A tryptophan in a loop, with two lysines just after it, marks one end of the binding site on this target, a YdhG-like domain-containing protein from Actinomycetes. The binder is a helical minibinder of 69 residues. All structures and effects given here come from a structure prediction model, and real binding may differ.

Target sequence: MAPGSVDEYLAGFDPERRAVLEQFRQAVHRAVPGVTETISYGMPTFELDGRRLVHVAGWKKHVAFYPTPGGDPEFERAIDPYRAAKAALHFRYSDPIPLPLVEQIVTLLRERDGADDSS

Starting binder sequence: SLTPKETIEKILAILMAMVAAGGGPKELLPEFRRILKKIEKENELTEEEETLLAMAFDAVEEVEILNAQ

Predicted structure:
């Protein structure tokens, strides 16, 4: 049965993975004040103004972000170690979590949506 | 590692089994079937379709890990 909230989703994890997922959750909220939470595809989904910005899932060995924003060459190099697919980034629980980069990713996802709305 | 086509074929099998057992998100079946057809025709995927493919790859890998235990 799918969780009904991000809190329910996180409650299904062991304490170590839950703490990492909470850091990602908090980074999304810091990057986009006013973001709201829901569940889509069985995973945490963060929305602004009813539009989905990013999905965050906890897997056995890593946290995954879907999708990825485009950026300048410096940004592309910064996320390259985490790229797992065209629209996915993986962050292993065993590695240091690059929270400033995560906030940058979410900010860019928000900015592309804002540009769409202003057209 | 799995190709996009193999990934979609596996996620479809998983989803159909879940639906047959009385659960699972049956609304995703037509989405993944459409993605499979686009892959077979070598058509470009939209960002949402790329997102679903990436989620499918991770979900299939997770199932393979659990089955190996």
């Amino acid at each position: 049965m799918a969780p009904g909230s991000v809190d329910e989703y996180l409650a299904g994890f062991d304490p170590e993975r839950r703490a990492v997922l909470e850091q990602f959750r908090q980074a999304v909220h810091r990057a986009v004040p006013g973001v709201t939470e829901t569940i889509s595809y069985g995973m945490p989904t963060f929305e602004l103004d009813g539009r989905r910005l990013v999905h965050v899932a906890g897997w056995k060995k890593h946290v995954a972000f879907y999708p990825t924003p485009g950026g300048d060459p410096e940004f592309e190099r910064a996320i390259d170690p985490y790229r797992a697919a065209k629209a996915a980034l993986h962050f292993r629980y065993s590695d240091p979590i690059p929270l400033p980069l995560v906030e940058q990713i979410v900010t860019l996802l928000r900015e592309r949506d804002g540009a769409d709305d202003s057209s | 590692s799995l190709t996009p086509k193999e990934t979609i074929e596996k996620i479809l099998a998983i989803l159909m089994a879940m639906v047959a057992a009385g659960g699972g998100p049956k609304e995703l079946l037509p989405e993944f079937r459409r993605i499979l057809k686009k892959i077979e025709k070598e058509n470009e995927l939209t960002e949402e379709e790329e997102t679903l493919l990436a989620m499918a790859f991770d979900a299939v890998e997770e199932v393979e890990i659990l089955n190996a235990q």

The starting binder lies on the site mainly through its third helix. Binder L28 and L52 touch target Y41, and binder M55 rests against target Y41, M43, H55 and Y66. Binder D58 hydrogen bonds to target Y66 and H90 beside the tryptophan, W59, while binder E47 and E50 form salt bridges with target R112 and K86. Each candidate carries one swap in the binder and is compared with the running best, initially the starting design.

The first candidate is T51I, in helix 3, where the threonine only grazes target H55, Y66, P67 and A87. Predicted binding is stronger, and this becomes the running best. The isoleucine settles against target Y66 and P67, and binder D58 gains a hydrogen bond to target H62. A larger, wholly nonpolar side chain probably suits these two rings better than one bearing a hydroxyl.

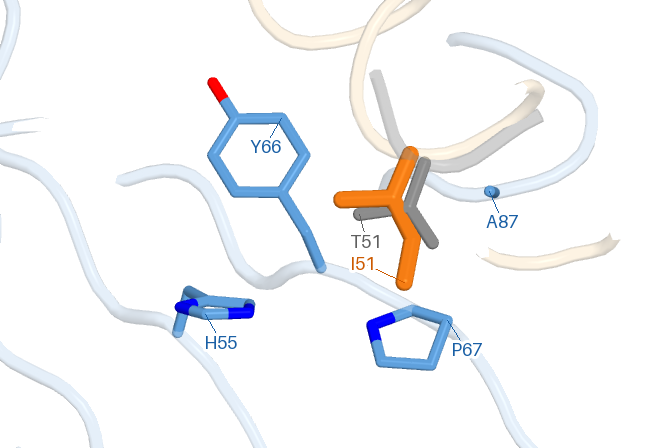
T51I is shown with target H55, Y66, P67 and A87, with the old side chain in gray, the new one in orange and target residues in blue. In every panel, a dashed line is a polar contact in that particular model; a bond that most other predictions lack is treated as absent in the text.

E50N replaces a helix 3 glutamate that lies against target K86 and forms a salt bridge with it. Predicted binding is about the same, and the swap is not kept. The asparagine still touches K86 without the charge pair, which suggests that this bridge adds little.

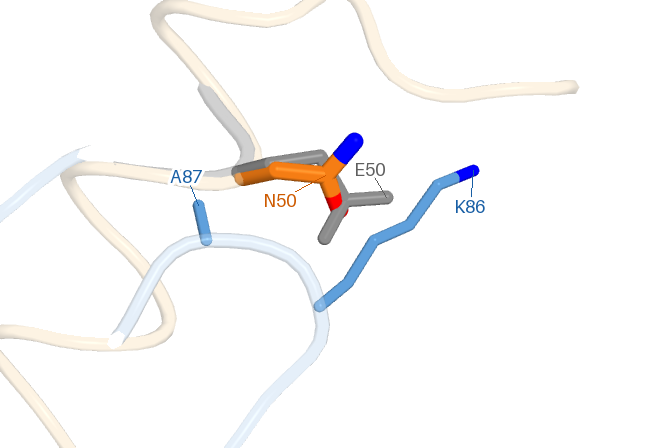
E50N is shown with target K86 and A87.

E62D shortens a helix 3 glutamate that contacts target W59 and K60 and hydrogen bonds to the K60 backbone. This candidate is expected to be a weaker binder and is dropped. The aspartate keeps the same contacts, and binder E48 even gains a contact with target Y41 and a salt bridge to target R52. The contacts therefore do not explain the loss, although the shorter chain may reach the loop less comfortably.

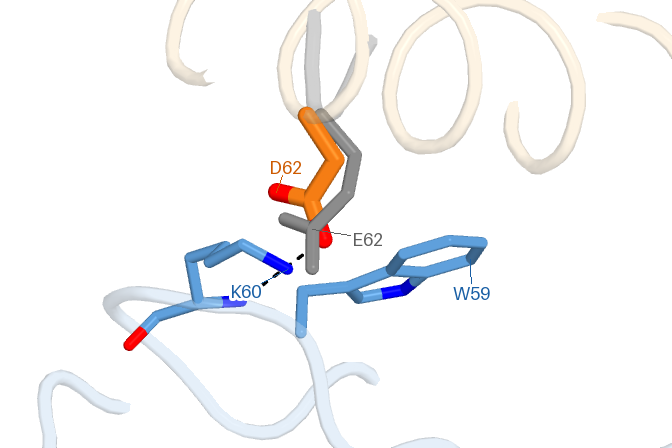
E62D is shown with target W59 and K60.

D58E lengthens the helix 3 aspartate that touches target W59 and H90 and hydrogen bonds to target H62, Y66 and H90. Predicted binding is much weaker, so the aspartate stays. The glutamate keeps those bonds and adds one to W59, and binder E48 and I51 gain contacts, but binder M55 loses its hold on target H55 and Y66. The extra methylene may nudge the helix out of its seat, trading nonpolar packing for polar contacts.

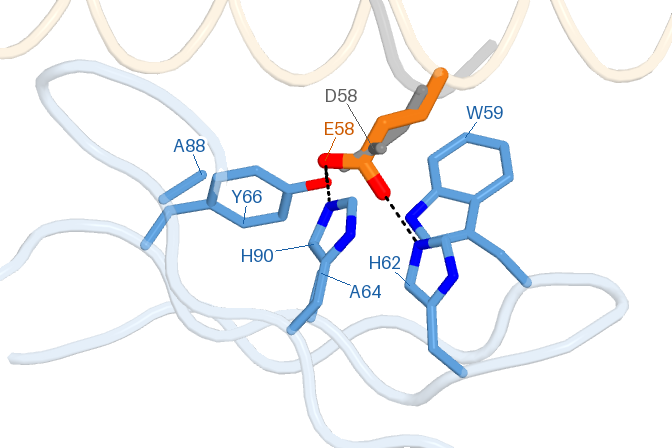
D58E is shown with target W59, H62, A64, Y66, A88 and H90.

P4I changes a proline at the start of helix 1 that has no lasting contact with the target. The result is weaker predicted binding, and the swap is discarded. The isoleucine does not engage the target either, while binder D58 loses its bond to target H62 and gains packing on target Y66. Proline often suits the first turn of a helix, so the cost may lie in the binder's own fold.

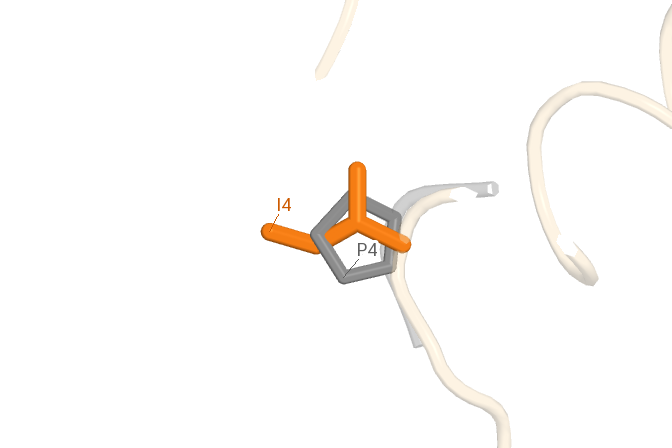
P4I is shown, with no target residue near enough to draw.

I8L alters another helix 1 residue that stays clear of the target. Predicted binding is essentially unchanged, and the running best stands. The leucine also makes no steady contact, and the two similar nonpolar side chains probably serve the fold equally well.

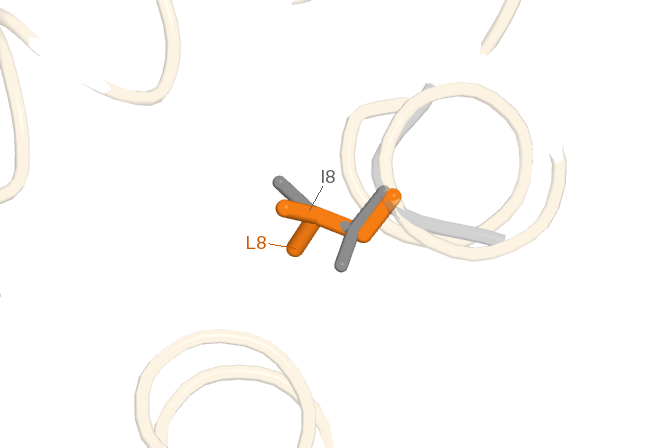
I8L is shown, with no target residue in range.

A68N falls at the end of helix 3, where the alanine has no regular partner on the target. The candidate is expected to bind about as well as the running best and is not adopted. The new amide finds no partner either.

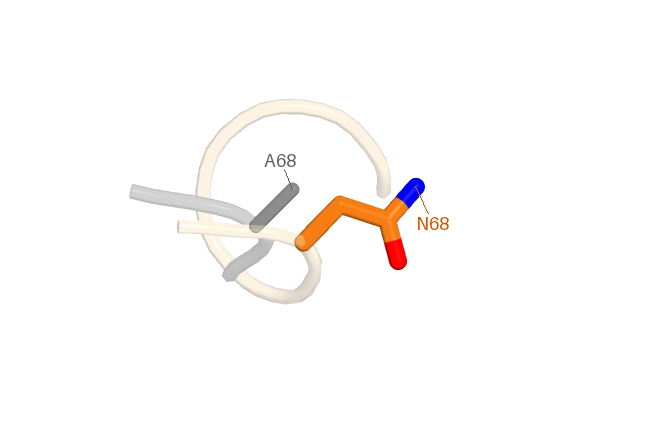
A68N is shown, with no target residue close by.

L52F puts an aromatic ring in place of the helix 3 leucine that packs against target Y41. This candidate is expected to be a much weaker binder and is set aside. The phenylalanine scarcely reaches Y41, and binder D58 again exchanges its bond to target H62 for packing on target Y66. The large, rigid ring apparently cannot fit where the leucine sits.

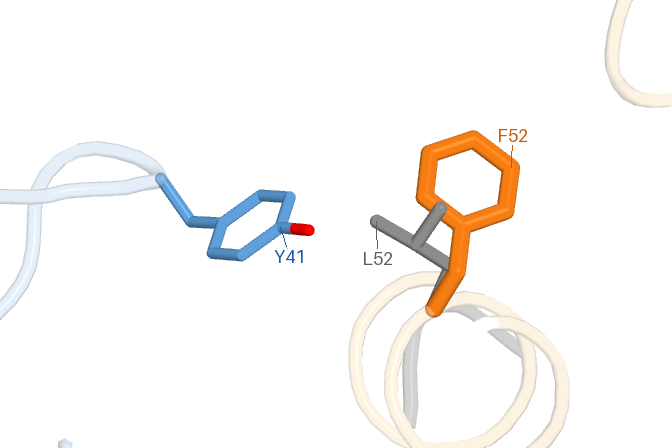
L52F is shown with target Y41.

K38R changes a helix 2 lysine that makes no steady contact with the target. Predicted binding is stronger, and the candidate, now T51I+K38R, becomes the running best. The arginine also stays off the target, but the interface rearranges. Binder E9 and L12 of helix 1 now pack on target Y41, with E9 hydrogen bonding to it, while binder L28 loses its packing and binder E48 its hydrogen bond there. Binder I51 also leaves target Y66. The gain seems indirect, perhaps arising from a change in how the helices sit together.

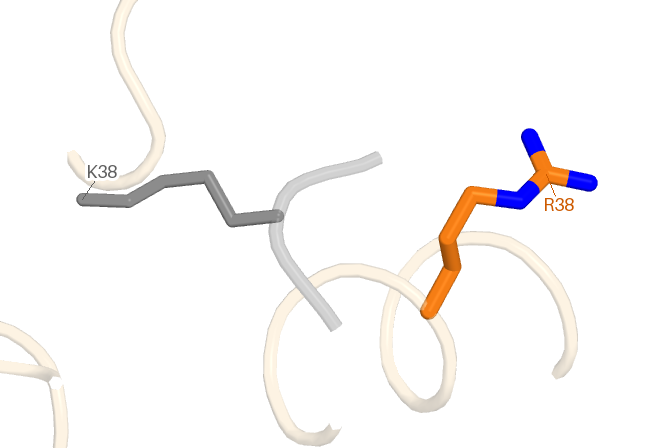
K38R is shown with the old binder laid onto the new pose, and no target residue is near enough to draw.

I51T restores the original threonine where the isoleucine now rests on target P67. Predicted binding is much weaker, and the isoleucine is retained. The threonine touches target Y66 and P67, and binder A54 gains target A87, while binder I65 loses target K61. Isoleucine is thus favored with either residue at binder position 38, probably for its nonpolar character, since here the threonine does not lack contacts.

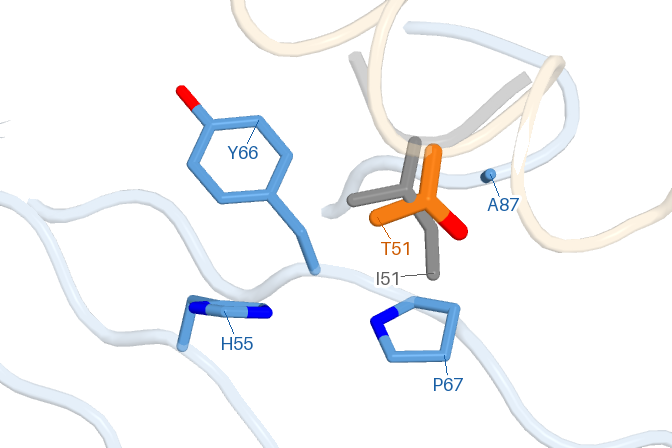
I51T is shown with target H55, Y66, P67 and A87.

E50N returns on the new running best, where the glutamate still pairs with target K86. Once more predicted binding hardly moves, and the swap is left out. The asparagine keeps the contact without the salt bridge, supporting the view that the charge is dispensable.

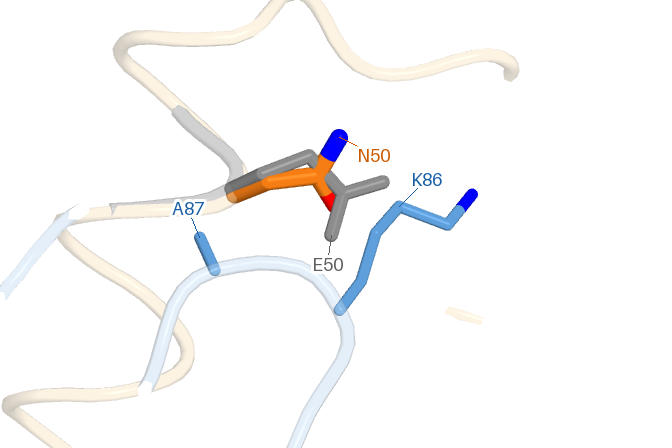
E50N is shown in the arginine-bearing binder with target K86 and A87.

E47D shortens the helix 3 glutamate that touches target P67 and forms a salt bridge with target R112. The candidate is expected to be a comparable binder, and the glutamate stays. The aspartate loses both contacts, while binder A54 picks up target A87. This bridge at the edge of the site seems to contribute little.

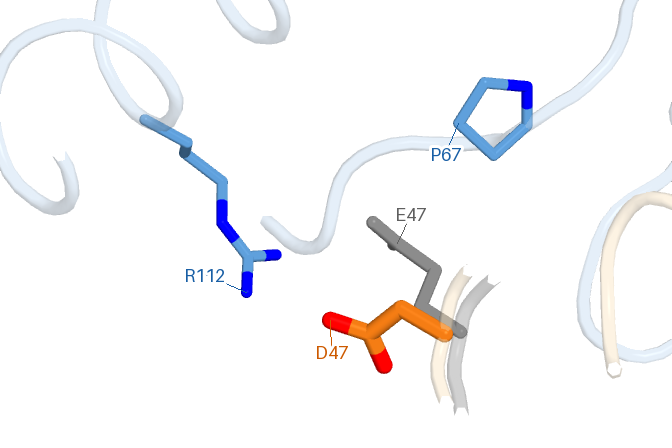
E47D is shown with target P67 and R112.

E48A trims a helix 3 glutamate that only brushes target Y41. No clear change in predicted binding follows, and the swap is not carried forward. The alanine has no steady contact, so the glancing one was probably worth little.

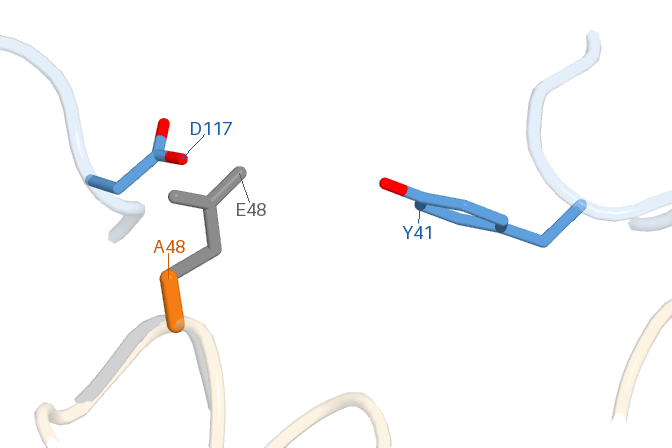
E48A is shown with target Y41 and D117.

D58F replaces the aspartate that now packs on target W59, Y66 and H90 and hydrogen bonds to the latter two. Predicted binding is far weaker, and the candidate is dropped. The phenylalanine lies against target A84, A85 and H90, away from W59 and Y66, and cannot make the side-chain hydrogen bonds. Binder I65 also loses target K61. Together with D58E, this suggests that the position needs a side chain that is both short and polar.

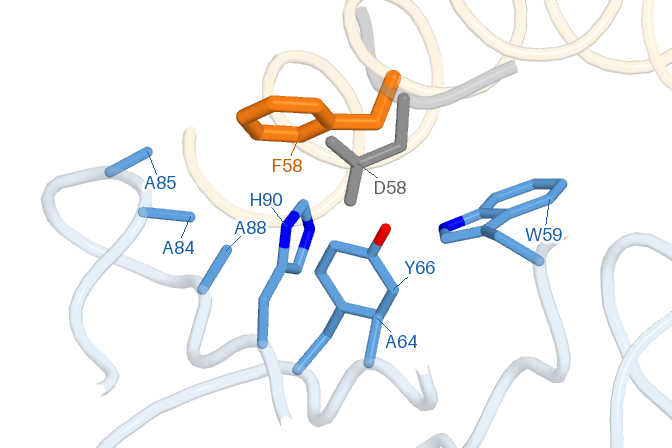
D58F is shown with target W59, A64, Y66, A84, A85, A88 and H90.

L2M sits in the binder's N-terminal loop, where the leucine does not engage the target. Predicted binding stays level, and the running best is unchanged. The methionine likewise remains outside the interface.

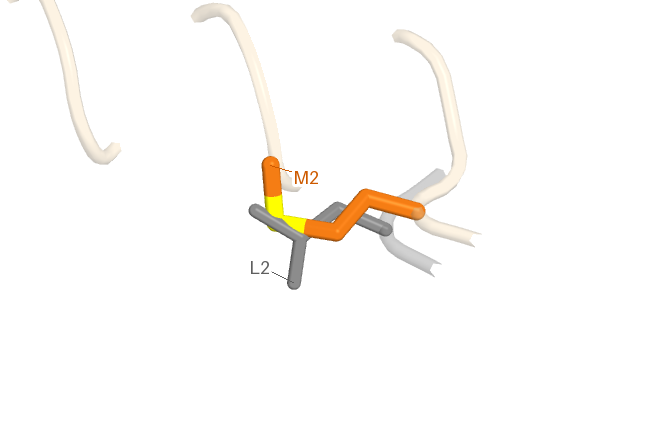
L2M is shown, with no target residue within drawing distance.

L12V shrinks the helix 1 leucine that lies against target Y41. The candidate is expected to bind about equally well and is not kept. The valine still reaches Y41, so a smaller nonpolar side chain appears sufficient.

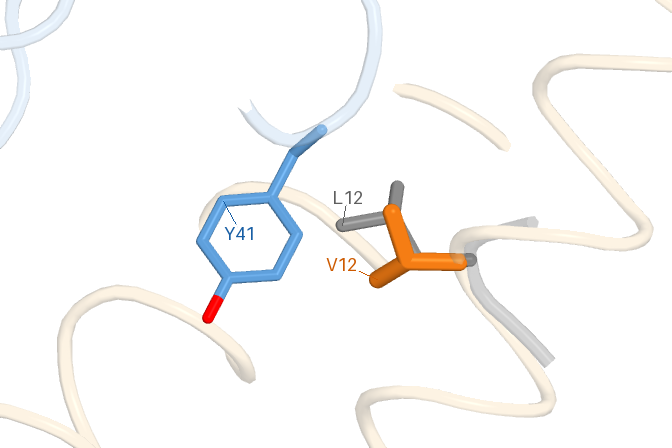
L12V is shown with target Y41.

Q69D puts an acidic side chain at the binder's C-terminus, where the glutamine just skims target K60. Predicted binding is much the same, and the glutamine remains. The aspartate forms a salt bridge with K60, but an exposed charge pair at a mobile chain end probably offers little.

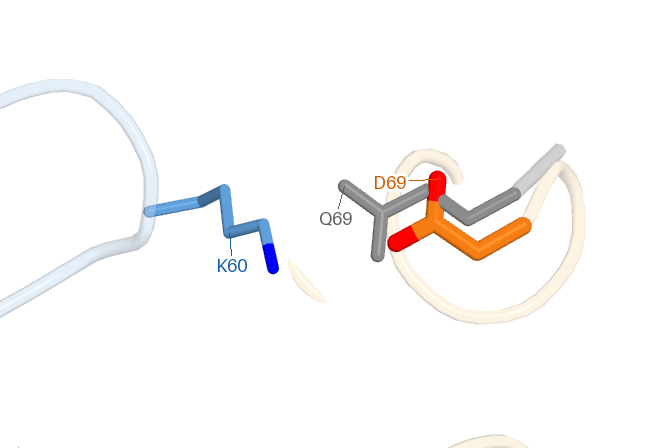
Q69D is shown with target K60.

The best design overall is T51I+K38R. It is expected to be a much stronger binder than the starting design, and its interface is predicted with confidence.

Final binder sequence: SLTPKETIEKILAILMAMVAAGGGPKELLPEFRRILKRIEKENELTEEEEILLAMAFDAVEEVEILNAQ

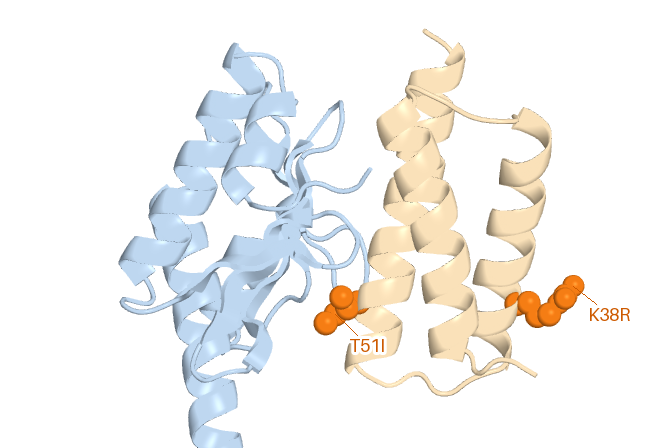
The final complex is shown with the target in pale blue, the binder in pale orange and the side chains that differ from the start as orange spheres.

Against this target, the predictions favor a helix laid across Y66 with closely fitted side chains. At the binder's core positions they prefer nonpolar isoleucine at 51 against target P67, leucine at 52 against target Y41, and a short aspartate at 58 bonding to target Y66 and H90. Glutamate is preferred to aspartate at binder position 62, beside target W59 and K60. Binder A54, M55 and I65 complete this face, and binder E9, L12 and M16 cover target Y41, G42 and W59, although of these only L12 is varied, and it tolerates valine.

Away from the interface, the predictions favor proline at binder position 4 and arginine at 38. They disfavor threonine at binder position 51, phenylalanine at 52 or 58, and even one extra methylene at 58. Peripheral salt bridges to target K60, K86 and R112 can each be gained or lost with little change in predicted binding.